Interviewer: The target is Cx9C motif-containing protein 4, mitochondrial, from Scleractinia: MSGSKRLPCQKEACAIQKCLQEYSYQEDRCQDVIEAMKKCCFRNSAINTDLCLGFKKEFEQWKVANSEK

The starting antibody Fv, with its heavy (H:) and light (L:) chains each numbered sequentially, is: VH: EVQLLESGGGLVQPGGSLRLSCAASGFTFVHIRMSWVRQAPGKGLELVSDILSLFVNYATYYSDSVKDRFTISRDDSKNTLYLQMNSLRAEDTAVYYCTVRSKKGGLYWGQGTLVTVSS VL: DIQLTQSPSSLSASVGDRVTITCRASQSVYKNGYNYVHWYQQKPGKAPKLLIYRASNLESGVPSRFSGSGSGTDFTLTISSLQPEDFATYYCQHNLALPFTFGGGTKVEIK

Structure prediction before any mutation:
């Protein structure tokens, strides 16, 4: 058992950080890792954690759009 | 569609303070760099401050003209950008725009909020 | 910091004219296959509007009479046949590095 607990989506967050640093903070070059983070955060088990709070409004909109049909 | 709505502008005396807010929607806020850009009456565009995402520890930039007087911040849970402006001077009079960097690199702009600093 | 110098600072033109505006960067804004220079239009009392991103790409909804060209340090915005709604101030901007900066603007006025 590890001596610490990882936050949900921490690996995806680190990938974003590395990509942004490599591309001089050019988000257009990092869309694949950003989308991976979004997919990771779009889960009920992750969405309310610190790393995913910024996705919360988009997640709720996504849930409404996908539940109306 | 990206929507940015600034608020908090107004008339203030030199030495006073204001806090600007920008409500954002239509994009994923948490990983996007956001900025305040101002335009004094009849003048060009000037970057005031820039704040990067959580993923780079909210690193900030301030222009020399506002450093130590203004503080940029963001609340990713509310999709809101802020600018705390202290020790305001007449030369801070401007329209203040909230901006966000598009996926393609260019900026999208809010409508702006006017800050007037005069006695 | 990278400075952008726009030329001319103002011009007068008639409807139908071809208009060319230049933007010169103090350092190259080319990196990893892209030129990180963008063009904006601003009408009086309005916010700037994105016209051209990454030097030459037309933003959605922008008329095809607008085009951008250039690479490295030298960039051009062209309006092929000026229309009444094109009388405005135009700005170039780079965001290759922190901080990003703007050119001084070019005011396009009716003759």
């Amino acid at each position: 058992m590890s001596g610490s607990k990882r936050l949900p989506c921490q690996k995806e967050a680190c990938a974003i950080q590395k990509c942004l640093q490599e591309y001089s903070y050019q988000e257009d070059r990092c869309q694949d890792v950003i989308e991976a983070m979004k997919k990771c955060c779009f889960r009920n088990s992750a969405i309310n954690t610190d790393l995913c709070l910024g996705f919360k409004k988009e997640f709720e909109q996504w849930k409404v759009a996908n539940s109306e049909k | 569609e990206v929507q940015l709505l600034e608020s908090g502008g107004g008339l203030v005396q030199p030495g006073g303070s204001l806090r600007l807010s920008c409500a954002a929607s239509g994009f994923t806020f948490v990983h996007i760099r956001m900025s305040w850009v101002r335009q004094a009456p009849g003048k060009g565009l000037e970057l005031v401050s820039d704040i990067l995402s959580l993923f780079v520890n909210y690193a900030t930039y301030y222009s020399d003209s506002v450093k130590d007087r203004f503080t940029i911040s963001r609340d990713d849970s509310k999709n809101t950008l802020y600018l705390q402006m202290n020790s305001l001077r007449a030369e801070d009079t401007a329209v203040y725009y909230c901006t966000v960097r598009s996926k393609k690199g260019g900026l999208y702009w809010g409508q702006g909020t006017l800050v007037t600093v005069s006695s | 910091d990278i400075q952008l110098t726009q030329s001319p600072s103002s011009l007068s033109a008639s409807v139908g004219d071809r208009v060319t505006i230049t933007c010169r960067a103090s350092q190259s804004v080319y990196k990893n296959g892209y030129n990180y220079v963008h063009w904006y239009q601003q009408k009086p009392g309005k916010a700037p509007k994105l016209l051209i991103y990454r030097a030459s790409n037309l933003e959605s909804g922008v008329p095809s009479r607008f085009s951008g060209s250039g690479s490295g340090t030298d960039f051009t915005l062209t309006i092929s046949s000026l229309q009444p709604e094109d009388f405005a101030t135009y700005y170039c901007q780079h965001n290759l590095a922190l901080p990003f900066t703007f050119g001084g603007g070019t005011k396009v006025e009716i003759k």

Designer: None of these binders has been made or tested, so every structure and binding effect is a prediction.

Interviewer: The first mutant is H:N57->G, in CDR-H2. The starting design can't be placed reliably on the target, so the asparagine has no known partners. Would you keep the swap or drop it?

Designer: Either way; predicted binding doesn't shift. The placement remains uncertain, and the starting design stays.

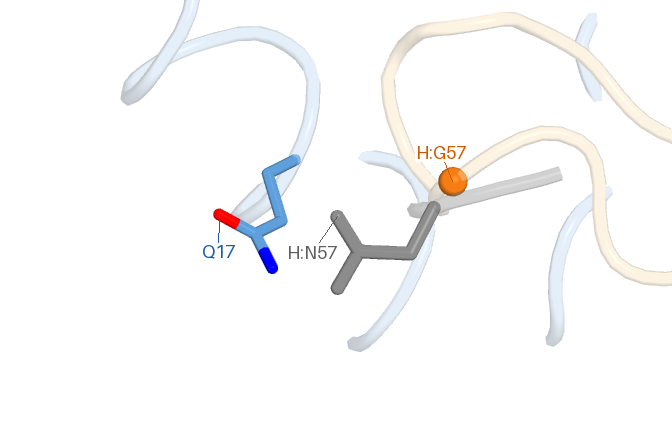
H:N57->G near the target's Q17, with the old side chain gray, the new one orange and target residues blue. Here and below, any dashes link polar atoms that lie close in one sampled model; a bond that most other predictions lack is treated as absent in the text.

Interviewer: Next is L:R54->S, in CDR-L2, also without known partners. Is it predicted to retain less affinity than the starting design?

Designer: Yes, it retains less. A positive charge is gone, but without a trustworthy structure I can't say whether that is why.

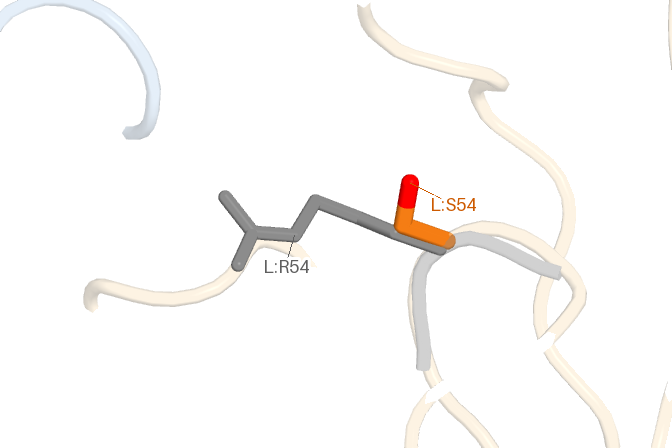
L:R54->S, with the old binder laid onto the new pose and no target residue close enough to draw.

Interviewer: True or false: H:S53->R, at another unplaced CDR-H2 position, would cost some binding.

Designer: True, the prediction is that binding is lost. Arginine is far bulkier than serine, but no dependable contacts explain the result.

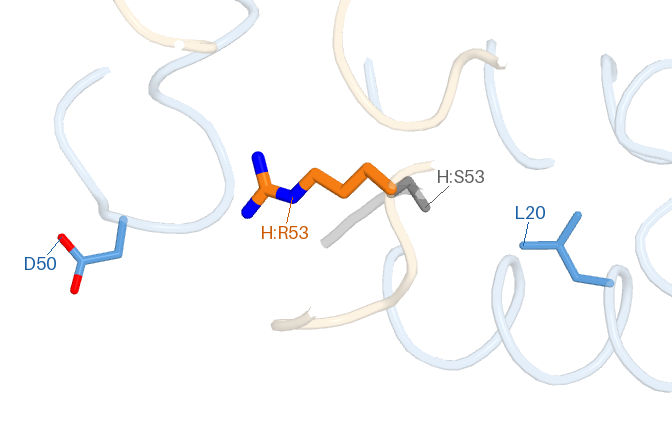
H:S53->R with the target's L20 and D50.

Interviewer: Would H:R33->N + H:S53->T be considered affinity-maturing? Neither old residue has an established contact.

Designer: No, it erodes predicted affinity. The complex is still unresolved, and either swap could be responsible.

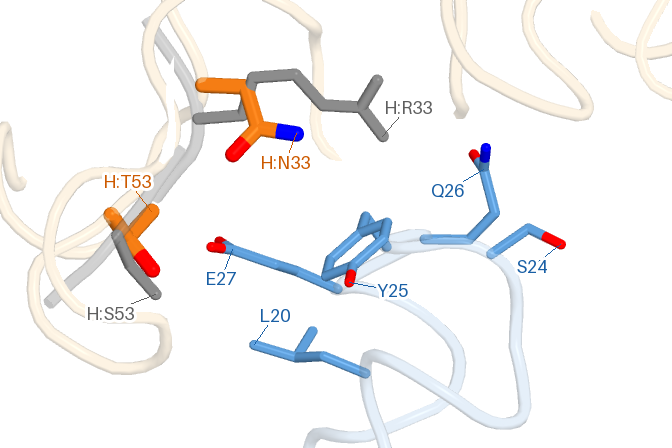
H:R33->N + H:S53->T with the target's L20 and S24 through E27.

Interviewer: H:L52->Q + L:A97->G changes CDR-H2 and CDR-L3, again with no known contacts. Keep or drop?

Designer: Either way; computed binding is about level. No clear binding arrangement emerges, so we stay with the starting design.

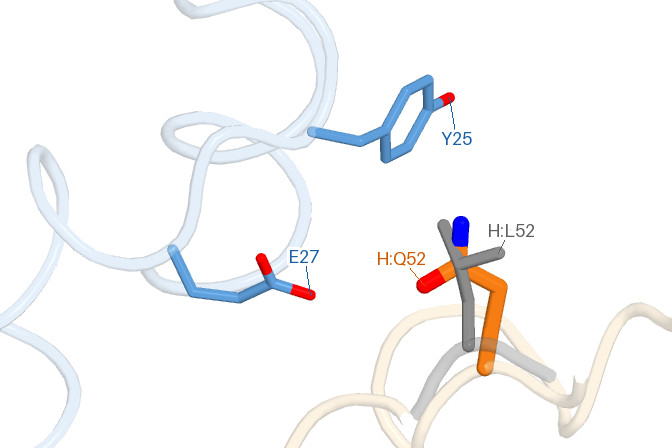
H:L52->Q with the target's Y25 and E27.

Interviewer: H:H31->F + H:V56->L enlarges unplaced side chains in CDR-H1 and CDR-H2. Does it retain less affinity?

Designer: No, it is expected to retain about the same. The added hydrophobic bulk doesn't settle the placement, and the pair is set aside.

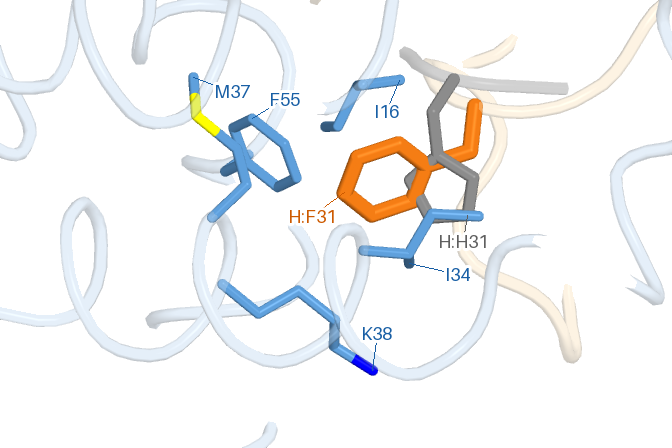
H:H31->F with the target's I16, I34, M37, K38 and F55.

Interviewer: True or false: H:H31->L + L:A97->G, still with no old contacts to go on, would cost some binding.

Designer: False; it gains predicted binding and becomes the best design so far. The complex now takes a definite shape. H:L31 rests against the target's helical I34 and F55, while L:G97 only grazes its S24 and Q26. Leucine may fit that hydrophobic patch better than polar histidine or bulkier phenylalanine, though neither swap appears alone to confirm its role.

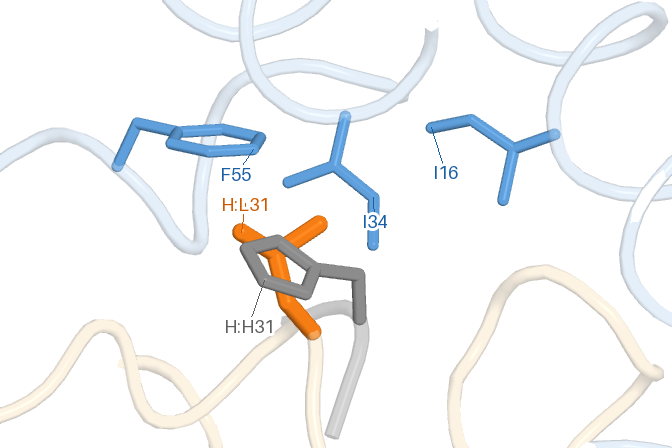
H:H31->L with the target's I16, I34 and F55.

Interviewer: On that design comes H:V56->L + L:Y34->R. The valine lies against the target's L20 and Y25, and the CDR-L1 tyrosine against its R29. Is this affinity-maturing?

Designer: Yes, it matures predicted affinity, and both swaps carry forward. H:L56 keeps the valine's partners. L:R34 forms a salt bridge with the target's D28 while staying against R29, a like charge, and H:L52 loses its packing with Y25. The salt bridge may outweigh the repulsion, or leucine may fill its space better now that the binder is seated. I can't separate the two.

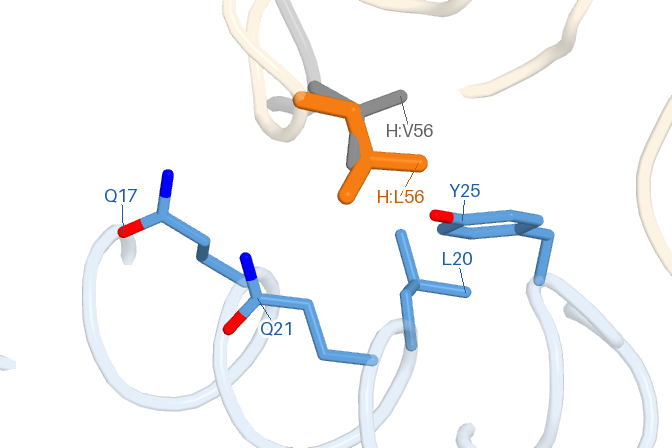
H:V56->L with the target's Q17, L20, Q21 and Y25.

Interviewer: Now H:F55->S + H:K103->P. The phenylalanine nestles among the target's A13, I16, M37 and F55, and the CDR-H3 lysine sits near its positively charged K38. Keep or drop?

Designer: Drop it; predicted binding suffers badly, and the binder no longer has a reliable placement. Serine probably can't replace a ring in that hydrophobic pocket, though proline could also distort CDR-H3.

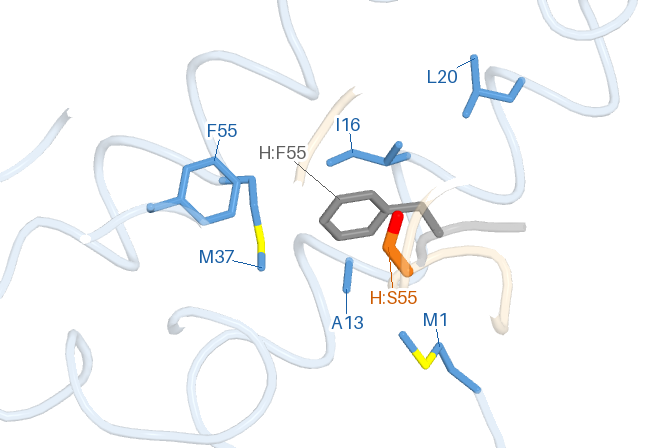
H:F55->S, laid onto the earlier design's pose, with the target's M1, A13, I16, L20, M37 and F55.

Interviewer: In H:L54->M + L:Y36->Q, the leucine touches the target's L51 and the tyrosine leans on its Q26. Does this retain less affinity than the best design so far?

Designer: Yes, it is predicted to retain less. Methionine still touches L51, glutamine hydrogen-bonds to Q26, and H:L52 and H:R101 gain packing with the target's Y25 and Q26, respectively. But L:N95 loses its backbone hydrogen bond to Q26. Perhaps that loss, or trading shaped side chains for flexible ones, outweighs the gains.

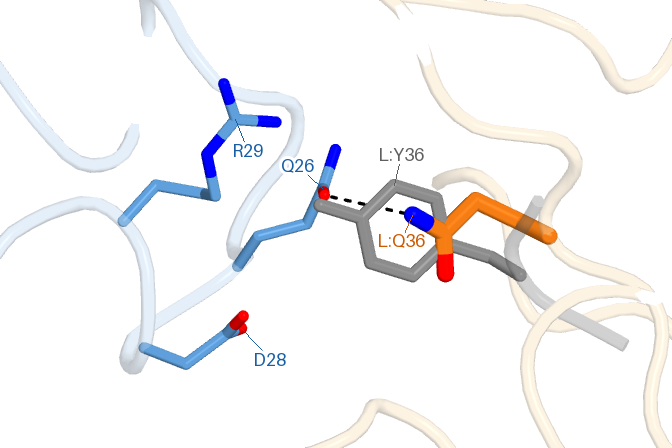
L:Y36->Q with the target's Q26, D28 and R29.

Interviewer: True or false: H:I32->K would cost some binding. This CDR-H1 isoleucine just brushes the target's E27.

Designer: False; it gains binding in the prediction and is the new best design so far. The lysine lies along E27, and a long, positive side chain plausibly suits that acidic neighbor better than a hydrophobic one.

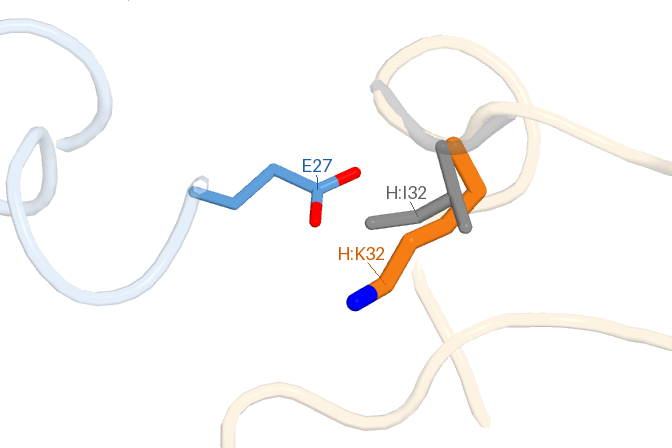
H:I32->K with the target's E27.

Interviewer: H:L52 makes only glancing contact with the target's Y25. Would H:L52->M be affinity-maturing?

Designer: No, predicted affinity stays flat, so leucine remains. Methionine sits more fully against Y25, and H:T28 gains a hydrogen bond to the target's K38. Extra contacts need not add up to a benefit.

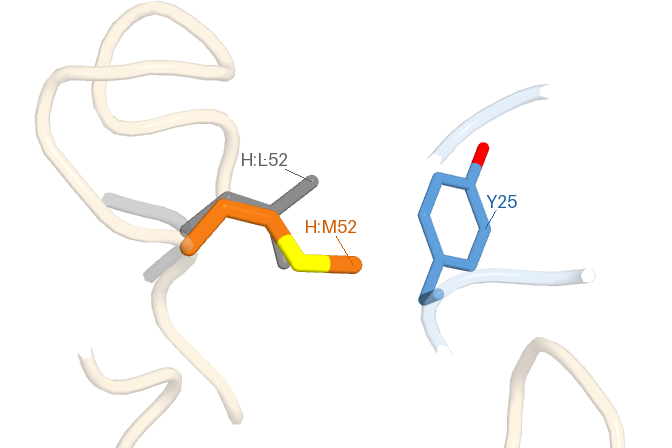
H:L52->M with the target's Y25.

Interviewer: Next is H:F55->G + L:L96->V. The phenylalanine occupies the target's pocket of A13, I16, M37 and F55, while the CDR-L3 leucine skims its S24 and Q26. Keep or drop?

Designer: Drop it; computed binding falls sharply, and the placement becomes uncertain again. Both mutants that remove this ring fare very poorly, which suggests it is an anchor, although each carries a second swap.

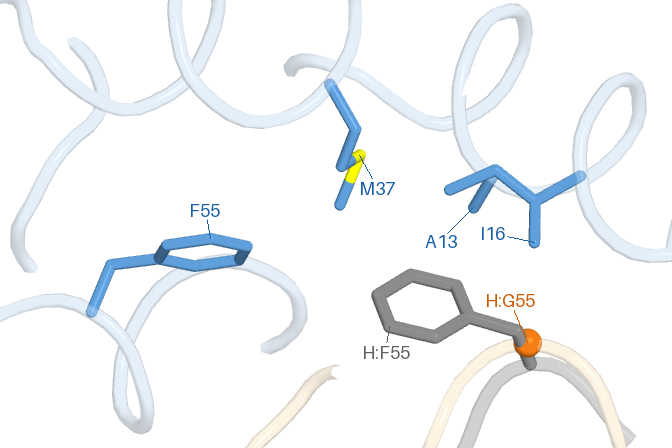
H:F55->G with the target's A13, I16, M37 and F55.

Interviewer: H:R33 lightly touches the target's E27. Does H:R33->K retain less affinity than the best design so far?

Designer: No, it is predicted to retain about the same, and arginine stays. Lysine makes the same faint contact, while H:R101 loses a hydrogen bond to the target's Q26. Preserving the positive charge may be enough here.

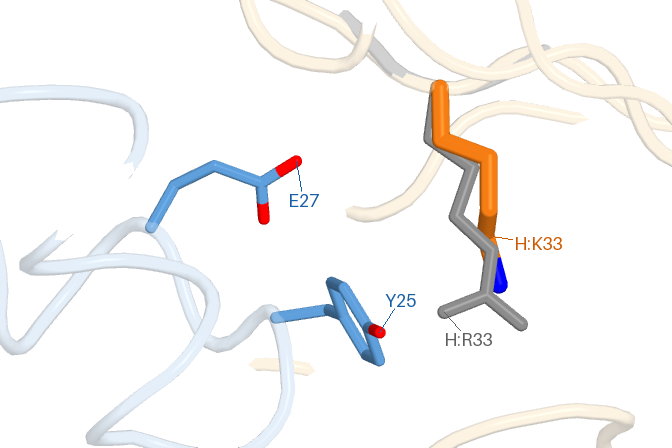
H:R33->K with the target's Y25 and E27.

Interviewer: H:R101, in CDR-H3, hydrogen-bonds to the target's Y25 backbone and to Q26, which it also lies against. True or false: H:R101->H would cost some binding.

Designer: False; predicted binding rises, and the swap carries forward. Histidine only grazes the target's E27, but other residues close in. H:L52 meets Y25, H:K103 makes a backbone-to-backbone hydrogen bond with D28, and L:R34 presses against D28. The shorter side chain may let this target loop seat more closely.

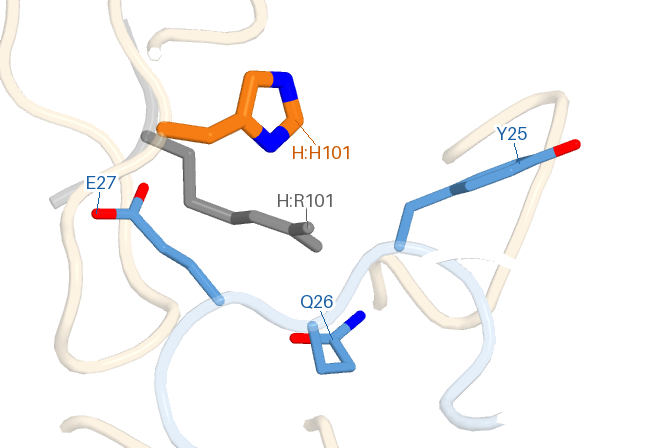
H:R101->H with the target's Y25, Q26 and E27.

Interviewer: H:V30, in CDR-H1, rests on the target's G54 and F55. Would H:V30->H be affinity-maturing?

Designer: No, it erodes modelled affinity, so valine stays. Histidine keeps those contacts and hydrogen-bonds to the target's L51 backbone. H:T28 also reaches the target's G54, and the H:F55 backbone bonds to its Q17. However, H:F55 loses contact with the target's F55, so the larger residue may disturb the hydrophobic cluster.

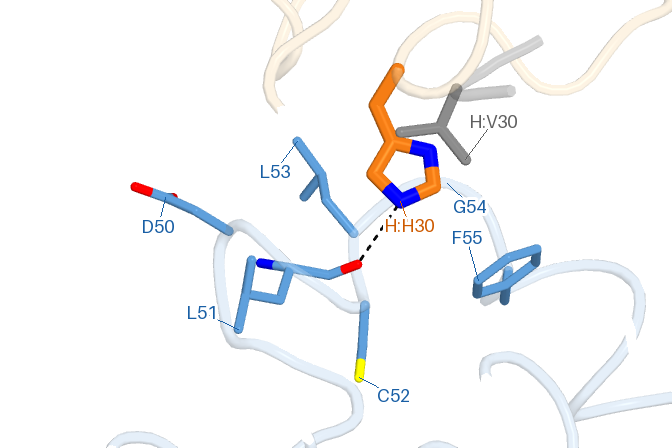
H:V30->H with the target's D50 through F55.

Interviewer: Which design comes out best overall?

Designer: The one carrying H:H31->L + H:I32->K + H:V56->L + H:R101->H + L:Y34->R + L:A97->G. It is predicted to bind far better than the start, with a well-defined interface: VH: EVQLLESGGGLVQPGGSLRLSCAASGFTFVLKRMSWVRQAPGKGLELVSDILSLFLNYATYYSDSVKDRFTISRDDSKNTLYLQMNSLRAEDTAVYYCTVHSKKGGLYWGQGTLVTVSS VL: DIQLTQSPSSLSASVGDRVTITCRASQSVYKNGRNYVHWYQQKPGKAPKLLIYRASNLESGVPSRFSGSGSGTDFTLTISSLQPEDFATYYCQHNLGLPFTFGGGTKVEIK

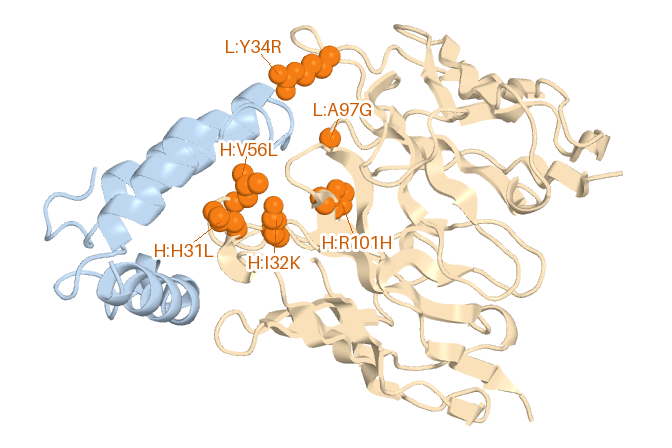
The final complex, with the target pale blue, the binder pale orange and side chains that differ from the start as orange spheres.

Interviewer: What does this target want from a binder?

Designer: The predictions favor hydrophobic side chains against its helices. The aromatic H:F55 fills the pocket of A13, I16, M37 and F55. Around it, compact H:V30 covers the target's G54 and F55, H:L31 its I34 and F55, H:L54 its L51, and H:L56 its L20, Q21 and Y25.

On the target's loop, they favor positive charges facing the acids. In the final model, H:K32 forms a salt bridge with E27, and L:R34 and L:R54 do so with D28. L:Y36 and the backbones of H:K103 and L:N95 add hydrogen bonds to that loop, while H:L52 and L:L98 flank its Y25. At H:101, histidine is preferred to arginine.

The predictions argue against shrinking H:F55, removing the charge at L:R54, or putting arginine at H:53 or histidine at H:30. They also caution against prizing a new hydrogen bond when it comes at the expense of the surrounding fit.